Nanobody design against a pantoate--beta-alanine ligase

How does a nanobody cover a hydrophobic patch of β-sheet while accommodating the charged side chains around it? That is the problem posed by this site on pantoate--beta-alanine ligase (AMP-forming) from unclassified Acidobacteriota.

Target, possibly one domain of the enzyme: MVCPPVREADGLALSSRNVYLNAEERKAAIVLYRALEATRSELAAGVRDALQLQAVLQRTLGAERRARVDYAEVVDAESFEPVMRVSKPCYVLLAVFIGKTRLIDNLYIEPQSPGSEDLVFHF

Starting nanobody: EVQLVESGGGLVQAGESLRLSCAASGSILSVSKVGWYRQPPGKQREGVAAIFRSDLIIYAESVKGRFAISKANAKNTVYLQMNSLRPEDTAVYYCKVTYGGVDYWGQGTQVTVSS

Backbone model:
């Protein structure tokens, strides 16, 4: 299991690259965390289809005009391949340009127990 | 067309180290998912380590703390440093690069760890 990112109080993943964000970009950078939270909310509501989750990620990131998505995927934690449906441990992986700075973030998701429909989210 | 050439395999004793290399044709690694997979004798191929396009690295539980994946984009090469090798690490190791939605595989390199 990948350790969750260390985060600033507003959810921004801690990174040395954050020093390159100007004040407006720093505000915009929260969109990565917001996209992960939006994905968690959809999963909590029962959505499991990866295409629907990707659409949520893209819509959330696209609402921030300073953000340009480089990479957004949901991948199986054991095979490392894209999933069609969330049912086993997986990662949501993001790489997003905020201005000229490329930021990354991730969310690890697993069933509460093997075969459970209940999920645990590791921000 | 992407071509991958693995090297660095061989026969070693338990506890020793090996470094595998995978040379890719063309300057594509910065925009690719790269990974190492292995096929133990008589078993199915399994994931070992991957660097995703997001630059996140994921390891199989059995190799965490012993293996390290890396890449040198300027050299078009993916590496797997394998430390504290065990007999159960014996396998054919394959490099995989996913570029433009297409998976490319190397031919594999044999690693044999004797006790």
């Amino acid at each position: 299991m990948v350790c969750p990112p260390v985060r600033e109080a507003d959810g921004l993943a801690l990174s040395s690259r954050n020093v390159y964000l100007n004040a407006e970009e720093r505000k915009a950078a929260i969109v990565l965390y917001r996209a992960l939270e939006a994905t968690r909310s959809e999963l909590a509501a029962g959505v499991r289809d990866a295409l629907q989750l990707q659409a949520v990620l893209q819509r959330t990131l696209g609402a921030e005009r300073r953000a340009r998505v480089d990479y957004a995927e949901v991948v199986d934690a054991e095979s490392f391949e894209p999933v069609m449906r969330v049912s086993k441990p997986c990662y949501v992986l993001l790489a997003v340009f905020i201005g000229k700075t490329r930021l990354i973030d991730n969310l690890y998701i697993e069933p509460q127990s093997p075969g459970s429909e209940d999920l645990v989210f590791h921000f | 067309e992407v071509q991958l050439v693995e090297s660095g395999g061989g026969l070693v004793q338990a506890g020793e180290s090996l470094r595998l290399s995978c040379a890719a044709s063309g300057s594509i690694l910065s925009v690719s998912k790269v990974g190492w997979y292995r096929q133990p004798p008589g078993k199915q191929r399994e994931g070992v380590a991957a660097i995703f396009r997001s630059d996140l690295i994921i390891y199989a539980e059995s190799v965490k703390g012993r293996f390290a994946i890396s890449k040198a984009n300027a050299k078009n090469t993916v590496y797997l440093q394998m430390n504290s090798l065990r007999p159960e690490d014996t396998a054919v190791y394959y490099c995989k690069v996913t570029y433009g939605g297409v998976d490319y595989w190397g031919q594999g390199t044999q690693v044999t760890v004797s006790s």

Every structure here is a computational prediction, and every outcome is a score of the modelled interface rather than a measurement. Numbering runs sequentially along each chain, not by an antibody scheme.

Initially, binder F52, L56 and I58 in CDR2 cover target V75, F80, Y91 and L93. Binder K33 and K96 pair with target E81, and binder D55 with target R102. Each step changes the current lead and is compared with it.

1. I57F ranks far lower than the starting design. This CDR2 isoleucine only grazes target V2, and the phenylalanine variant cannot be placed reliably on the target. So marginal a contact does not explain the drop.

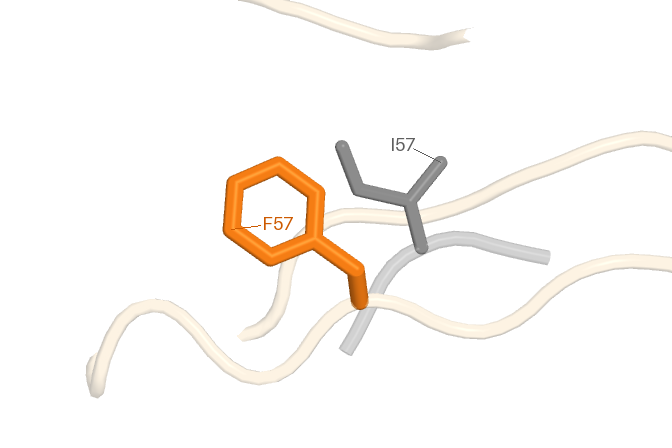
Binder change I57F, with the old side chain gray and the new one orange; target residues, blue in other close-ups, are too distant to be drawn. Here and below, any dashes link polar atoms that lie close in one sampled model; the text counts only contacts that most of the models share.

2. R53W, Y59L and K96N together are far inferior by the score. Binder R53 had hydrogen-bonded to the backbone of target D70, K96 in CDR3 had paired with target E81, and Y59 had brushed target F80. No dependable pose emerges, perhaps because those polar anchors are removed.

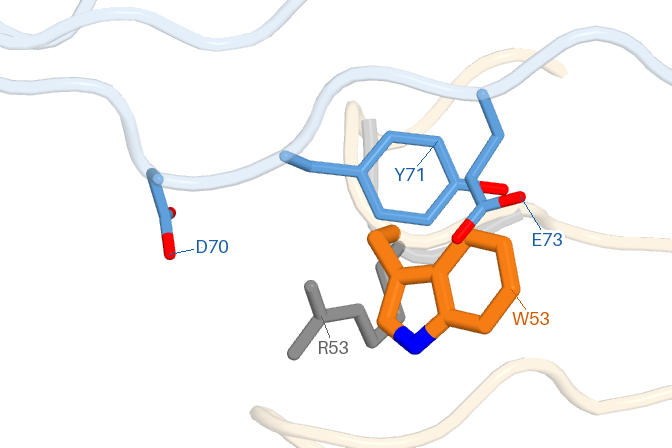
Binder change R53W with target D70, Y71 and E73.

3. L56Y is computed to be strongly favorable and becomes the current lead. The CDR2 tyrosine keeps leucine's contacts with target L93 and N106 and also reaches target Y91. Its broad ring probably covers the sheet more fully, outweighing the lost packing of binder K33 against target F80.

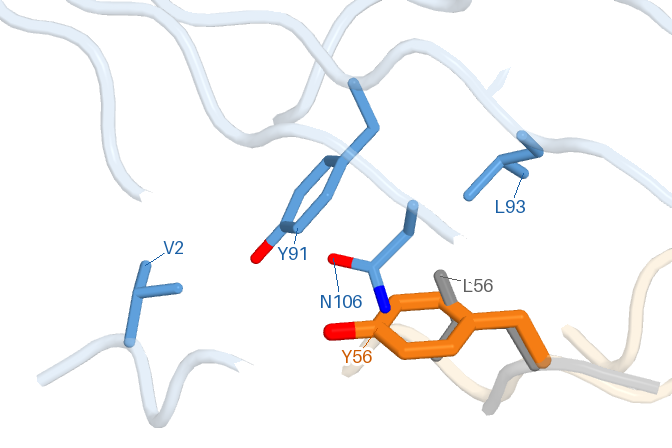
Binder change L56Y with target V2, Y91, L93 and N106.

4. With V31I, S54A and Y56I, the design ranks lower. Binder I56 keeps target L93 but trades Y91 and N106 for Y71 and I104. Position 54 moves from target Y71 to R102, while 31 in CDR1 remains unengaged. Losing the ring may matter, as may the broken salt bridge between binder D55 and target R102.

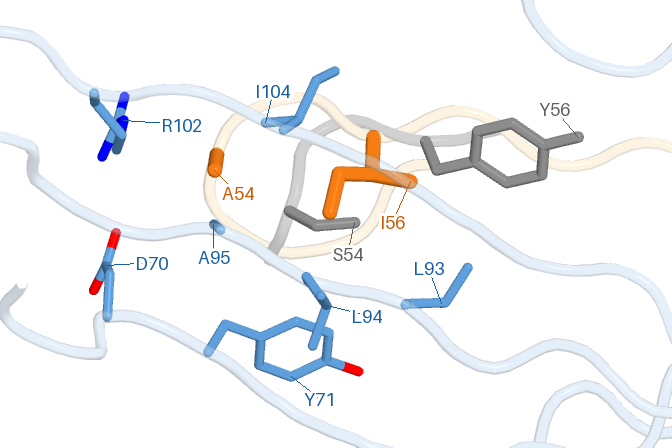
Binder changes Y56I and S54A with target Y71, L93, R102 and I104.

5. The combination of A50D, S54V, Y56L and Y59I ranks far lower. Binder A50 had rested against target F80, an awkward place for a carboxylate, and Y56L reverses the earlier gain. Either could contribute, but the model gives no trustworthy complex to inspect.

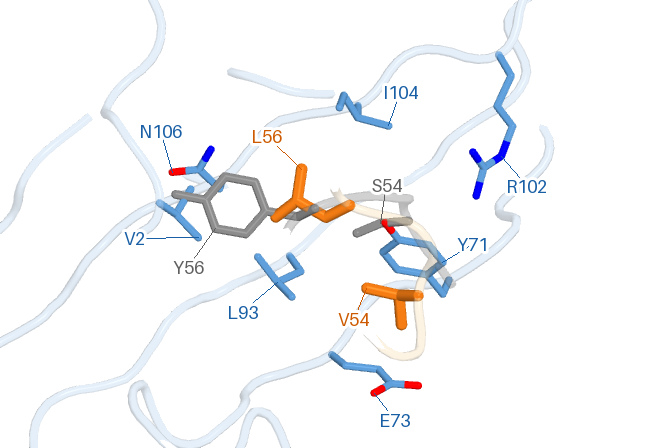
Binder changes S54V and Y56L with target Y71, L93 and N106.

6. R53D, S54K, Y56W and Y59L are computed to be very unfavorable. In the current lead, binder R53 forms a salt bridge with target D70, so aspartate could turn attraction into repulsion. The variant's placement is uncertain, and the effects of its changes cannot be separated.

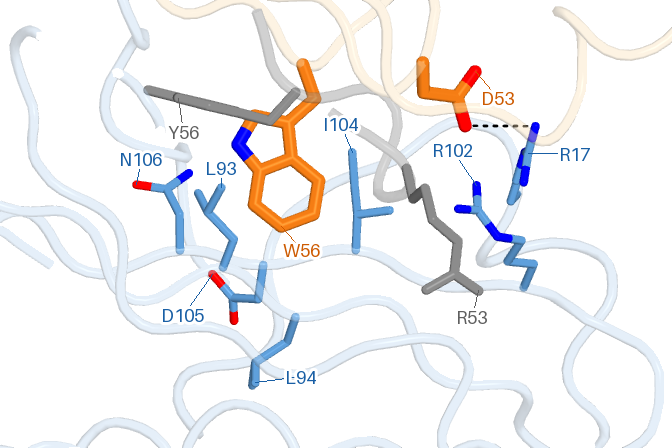
Binder changes Y56W and R53D with target L93, R102, I104 and N106.

7. R53Y leaves the ranking about level and is not kept. Tyrosine stays against target Y71 but gives up arginine's bonds to target D70 and R102. The nanobody shifts: its K33 switches from target E81 to E73, and its D55 picks up target Y71 and I104. Gains and losses appear to cancel.

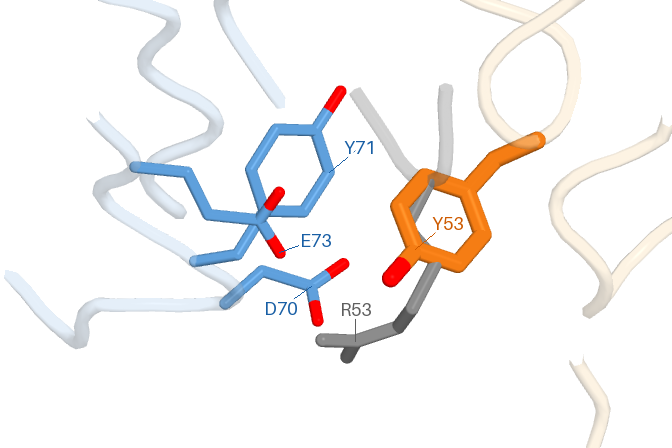
Binder change R53Y with target D70, Y71 and E73.

8. I57F, now beside binder Y56, is far inferior by the score. Neither side chain holds a steady target contact, and binder K33 regains its packing against target F80. The contacts leave this penalty unexplained.

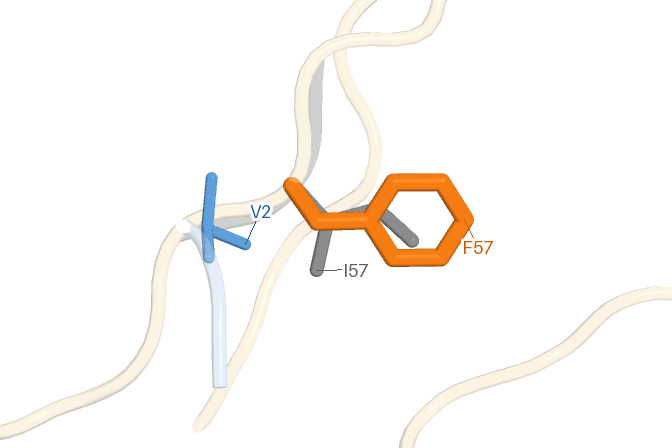
Binder change I57F with target V2.

9. R53V, S54R and D103N rank far lower. Asparagine removes a CDR3 negative charge near target E81, but valine cannot keep the salt bridge to target D70, and arginine may crowd target Y71, where serine had fitted. With no reliable pose, these remain conjectures.

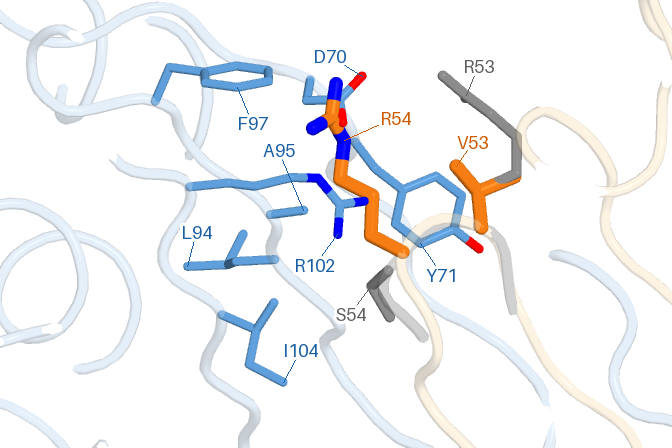
Binder changes S54R and R53V with target D70, Y71 and R102.

10. Together, S54N, D55H, I58Y and Y59P are computed to be strongly unfavorable. The prediction settles on no convincing arrangement. Histidine removes the carboxylate that paired with target R102, tyrosine adds bulk near target F80 and Y91, and proline may distort the binder's backbone.

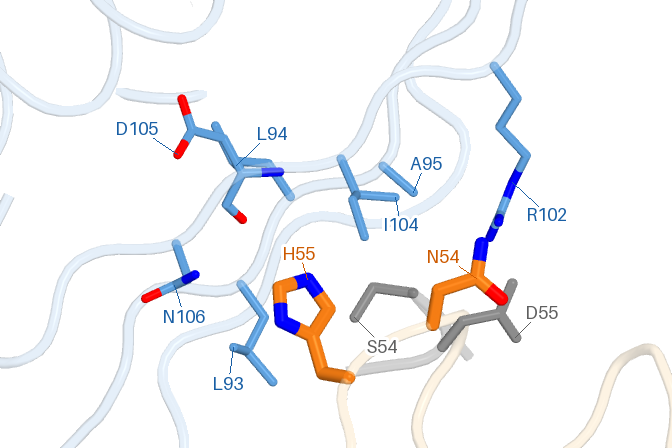
Binder changes S54N and D55H with target L93, R102 and I104.

11. I58Y alone ranks far lower. Isoleucine had nestled against target F80 and Y91, whereas the tyrosine variant has no credible placement. That space probably suits a compact aliphatic group better than a long ring with a polar tip.

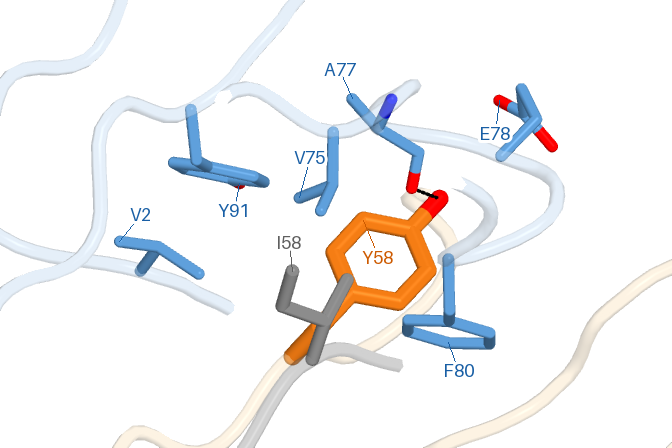
Binder change I58Y with target V75, F80 and Y91.

12. The variant with K33M, R53E and S54G is far inferior by the score. Methionine cannot reproduce the lysine's links from CDR1 to target E81 and the F80 backbone, and glutamate would bring like charge toward target D70. Poorer charge matching is a plausible cause, though the new geometry is unresolved.

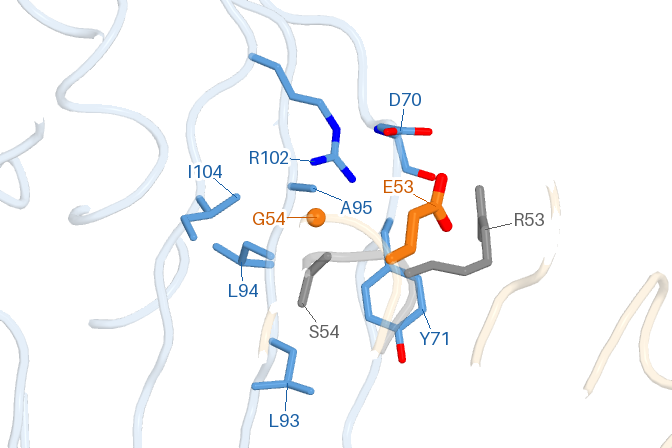
Binder changes S54G and R53E with target D70, Y71 and R102.

13. Y56I by itself is computed to be unfavorable. Isoleucine retains target L93 and finds I104, but loses Y91 and N106. Extra packing elsewhere does not compensate. With leucine also below tyrosine, binder position 56 seems to prefer a ring to a branched aliphatic chain.

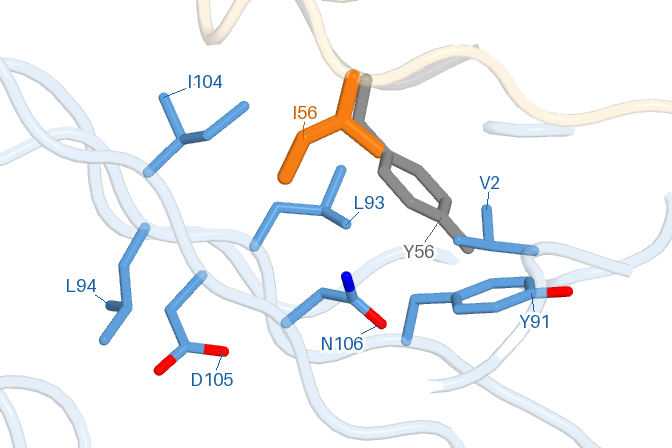
Binder change Y56I with target Y91, L93, I104 and N106.

14. R53Y, S54D, I57F and T98K rank higher, and all pass into the current lead. The pose shifts, with binder K33 and D55 gaining the same partners as in step 7. Binder Y53 lies against target Y71 and hydrogen-bonds to E73, K98 in CDR3 pairs with target E81, and binder D54 has no lasting contact. Binder F57 meets target M1 and forms a backbone-to-backbone hydrogen bond with target V2. Binder Y56 leaves target Y91 and sits among V2, Y71, L93, I104 and N106, hydrogen-bonding to the backbone of target L94 and D105. Since R53Y alone is neutral and I57F alone very unfavorable, their value may depend on context, and no single change can take the credit.

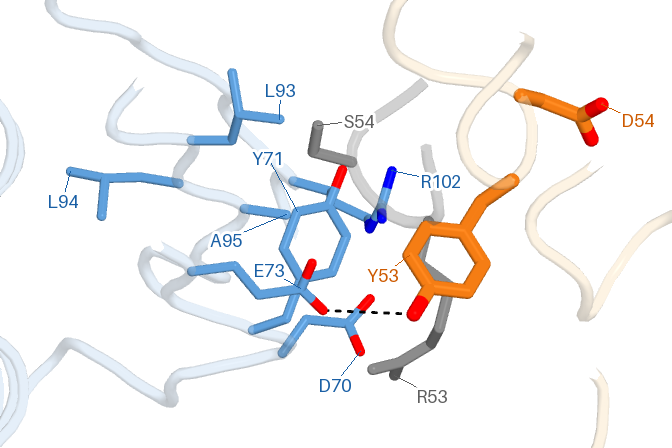
Binder changes R53Y and S54D with target D70, Y71, E73 and R102.

15. F52W, Y53F, Y56W and K98I rank far lower. Binder W52 gains target Y71 and E73 but leaves F80, as does the binder's framework Y37. Binder W56 exchanges the hydrogen bonds to the target backbone for one to target Y71, while F53 loses the bond to target E73 and I98 the bridge to target E81. Larger rings apparently fail to repay these losses.

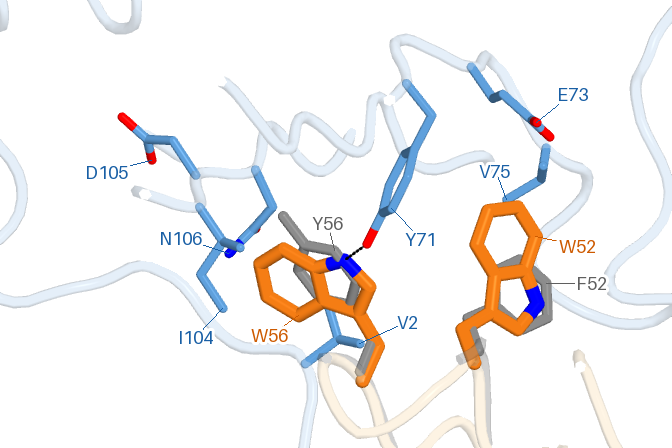
Binder changes Y56W and F52W with target Y71, E73, V75 and I104.

16. A50Y, F52W, Y53F and D103T are computed to be very unfavorable. Binder W52 keeps target F80 this time, but Y50 and Y37 both lose it, suggesting that extra bulk disturbs the fit around that ring. Binder F53 cannot hydrogen-bond to target E73, and binder Y56 loses target Y71 and L94. Removing the like charge near target E81 does not rescue the set.

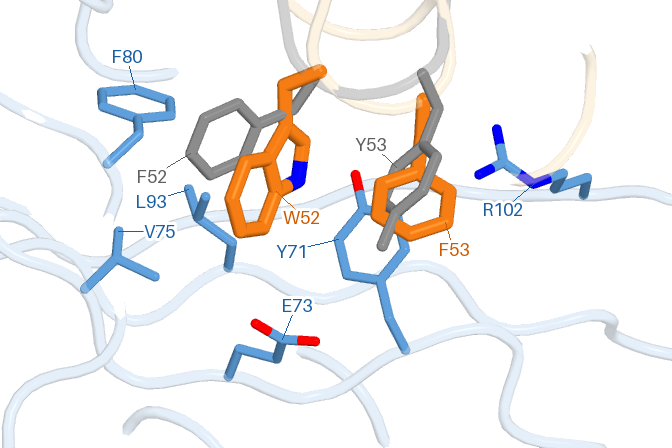
Binder changes F52W and Y53F with target Y71, E73, F80 and L93.

17. F52H, Y56W and F57I are inferior by the score. Binder H52 hydrogen-bonds to target E73 and keeps L93, but lets go of V75 and F80. Binder W56 again lacks tyrosine's bonds to the target backbone, and I57 keeps target V2 but loses M1. Reduced hydrophobic coverage may be responsible, along with the lost bridge from binder K98 to target E81.

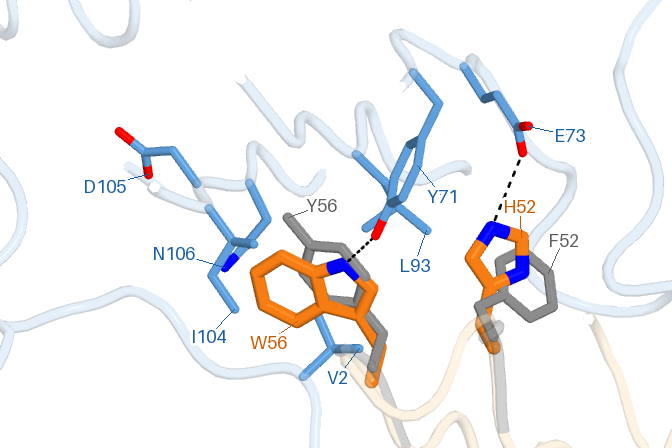
Binder changes Y56W and F52H with target Y71, E73, L93 and I104.

18. S32P, Y56F and I58L are superior by the score and are kept. Binder F56 preserves tyrosine's packing and also rests against target D105, so the lost hydrogen bonds appear dispensable in this combination. Binder L58 extends from target F80 to V2 and Y91, and binder Y53 adds packing against target E73. Binder P32 makes no steady contact, though it might stiffen CDR1. Better packing is a reasonable explanation, but the individual contributions are unknown.

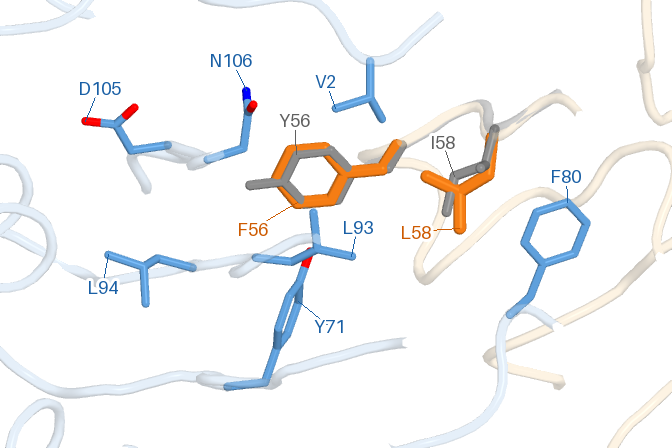
Binder changes Y56F and I58L with target V2, Y71, F80, L93 and D105.

The best design is the product of step 18. It carries S32P, R53Y, S54D, L56F, I57F, I58L and T98K, ranks far higher than the start, and has a confidently predicted interface.

Final nanobody: EVQLVESGGGLVQAGESLRLSCAASGSILSVPKVGWYRQPPGKQREGVAAIFYDDFFLYAESVKGRFAISKANAKNTVYLQMNSLRPEDTAVYYCKVKYGGVDYWGQGTQVTVSS

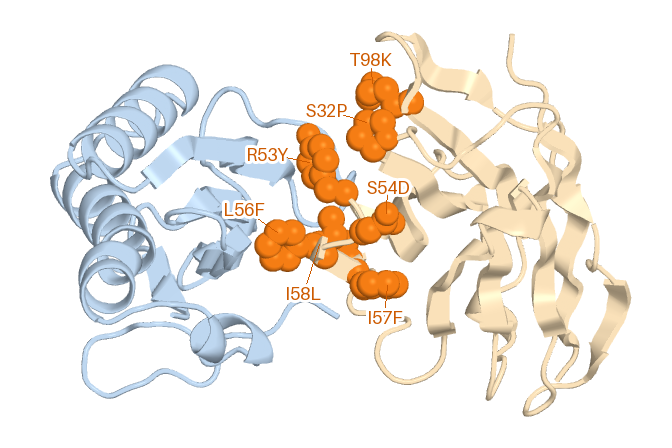
The whole final complex, with the target pale blue, the binder pale orange, and side chains that differ from the start as orange spheres.

Against this target, the predictions favor a closely fitted hydrophobic CDR2. The clearest preference is for tyrosine or phenylalanine at binder position 56, over target L93 and N106. Target F80 is best served by a small residue at binder position 50, phenylalanine at 52, leucine or isoleucine at 58, and framework Y37. At the rim, the favored arrangement pairs binder K33 and Y53 with target E73, binder D55 with target R102, and binder K96 with target E81. Binder position 57 contributes a backbone hydrogen bond to target V2.

The predictions argue against aliphatic residues at 56, tyrosine at 58, and I57F on its own. More tentatively, because these come only from combined changes, they disfavor tryptophan at 52 or 56, bulk or charge at 50, and removal of the charges at 33, 55 and 96.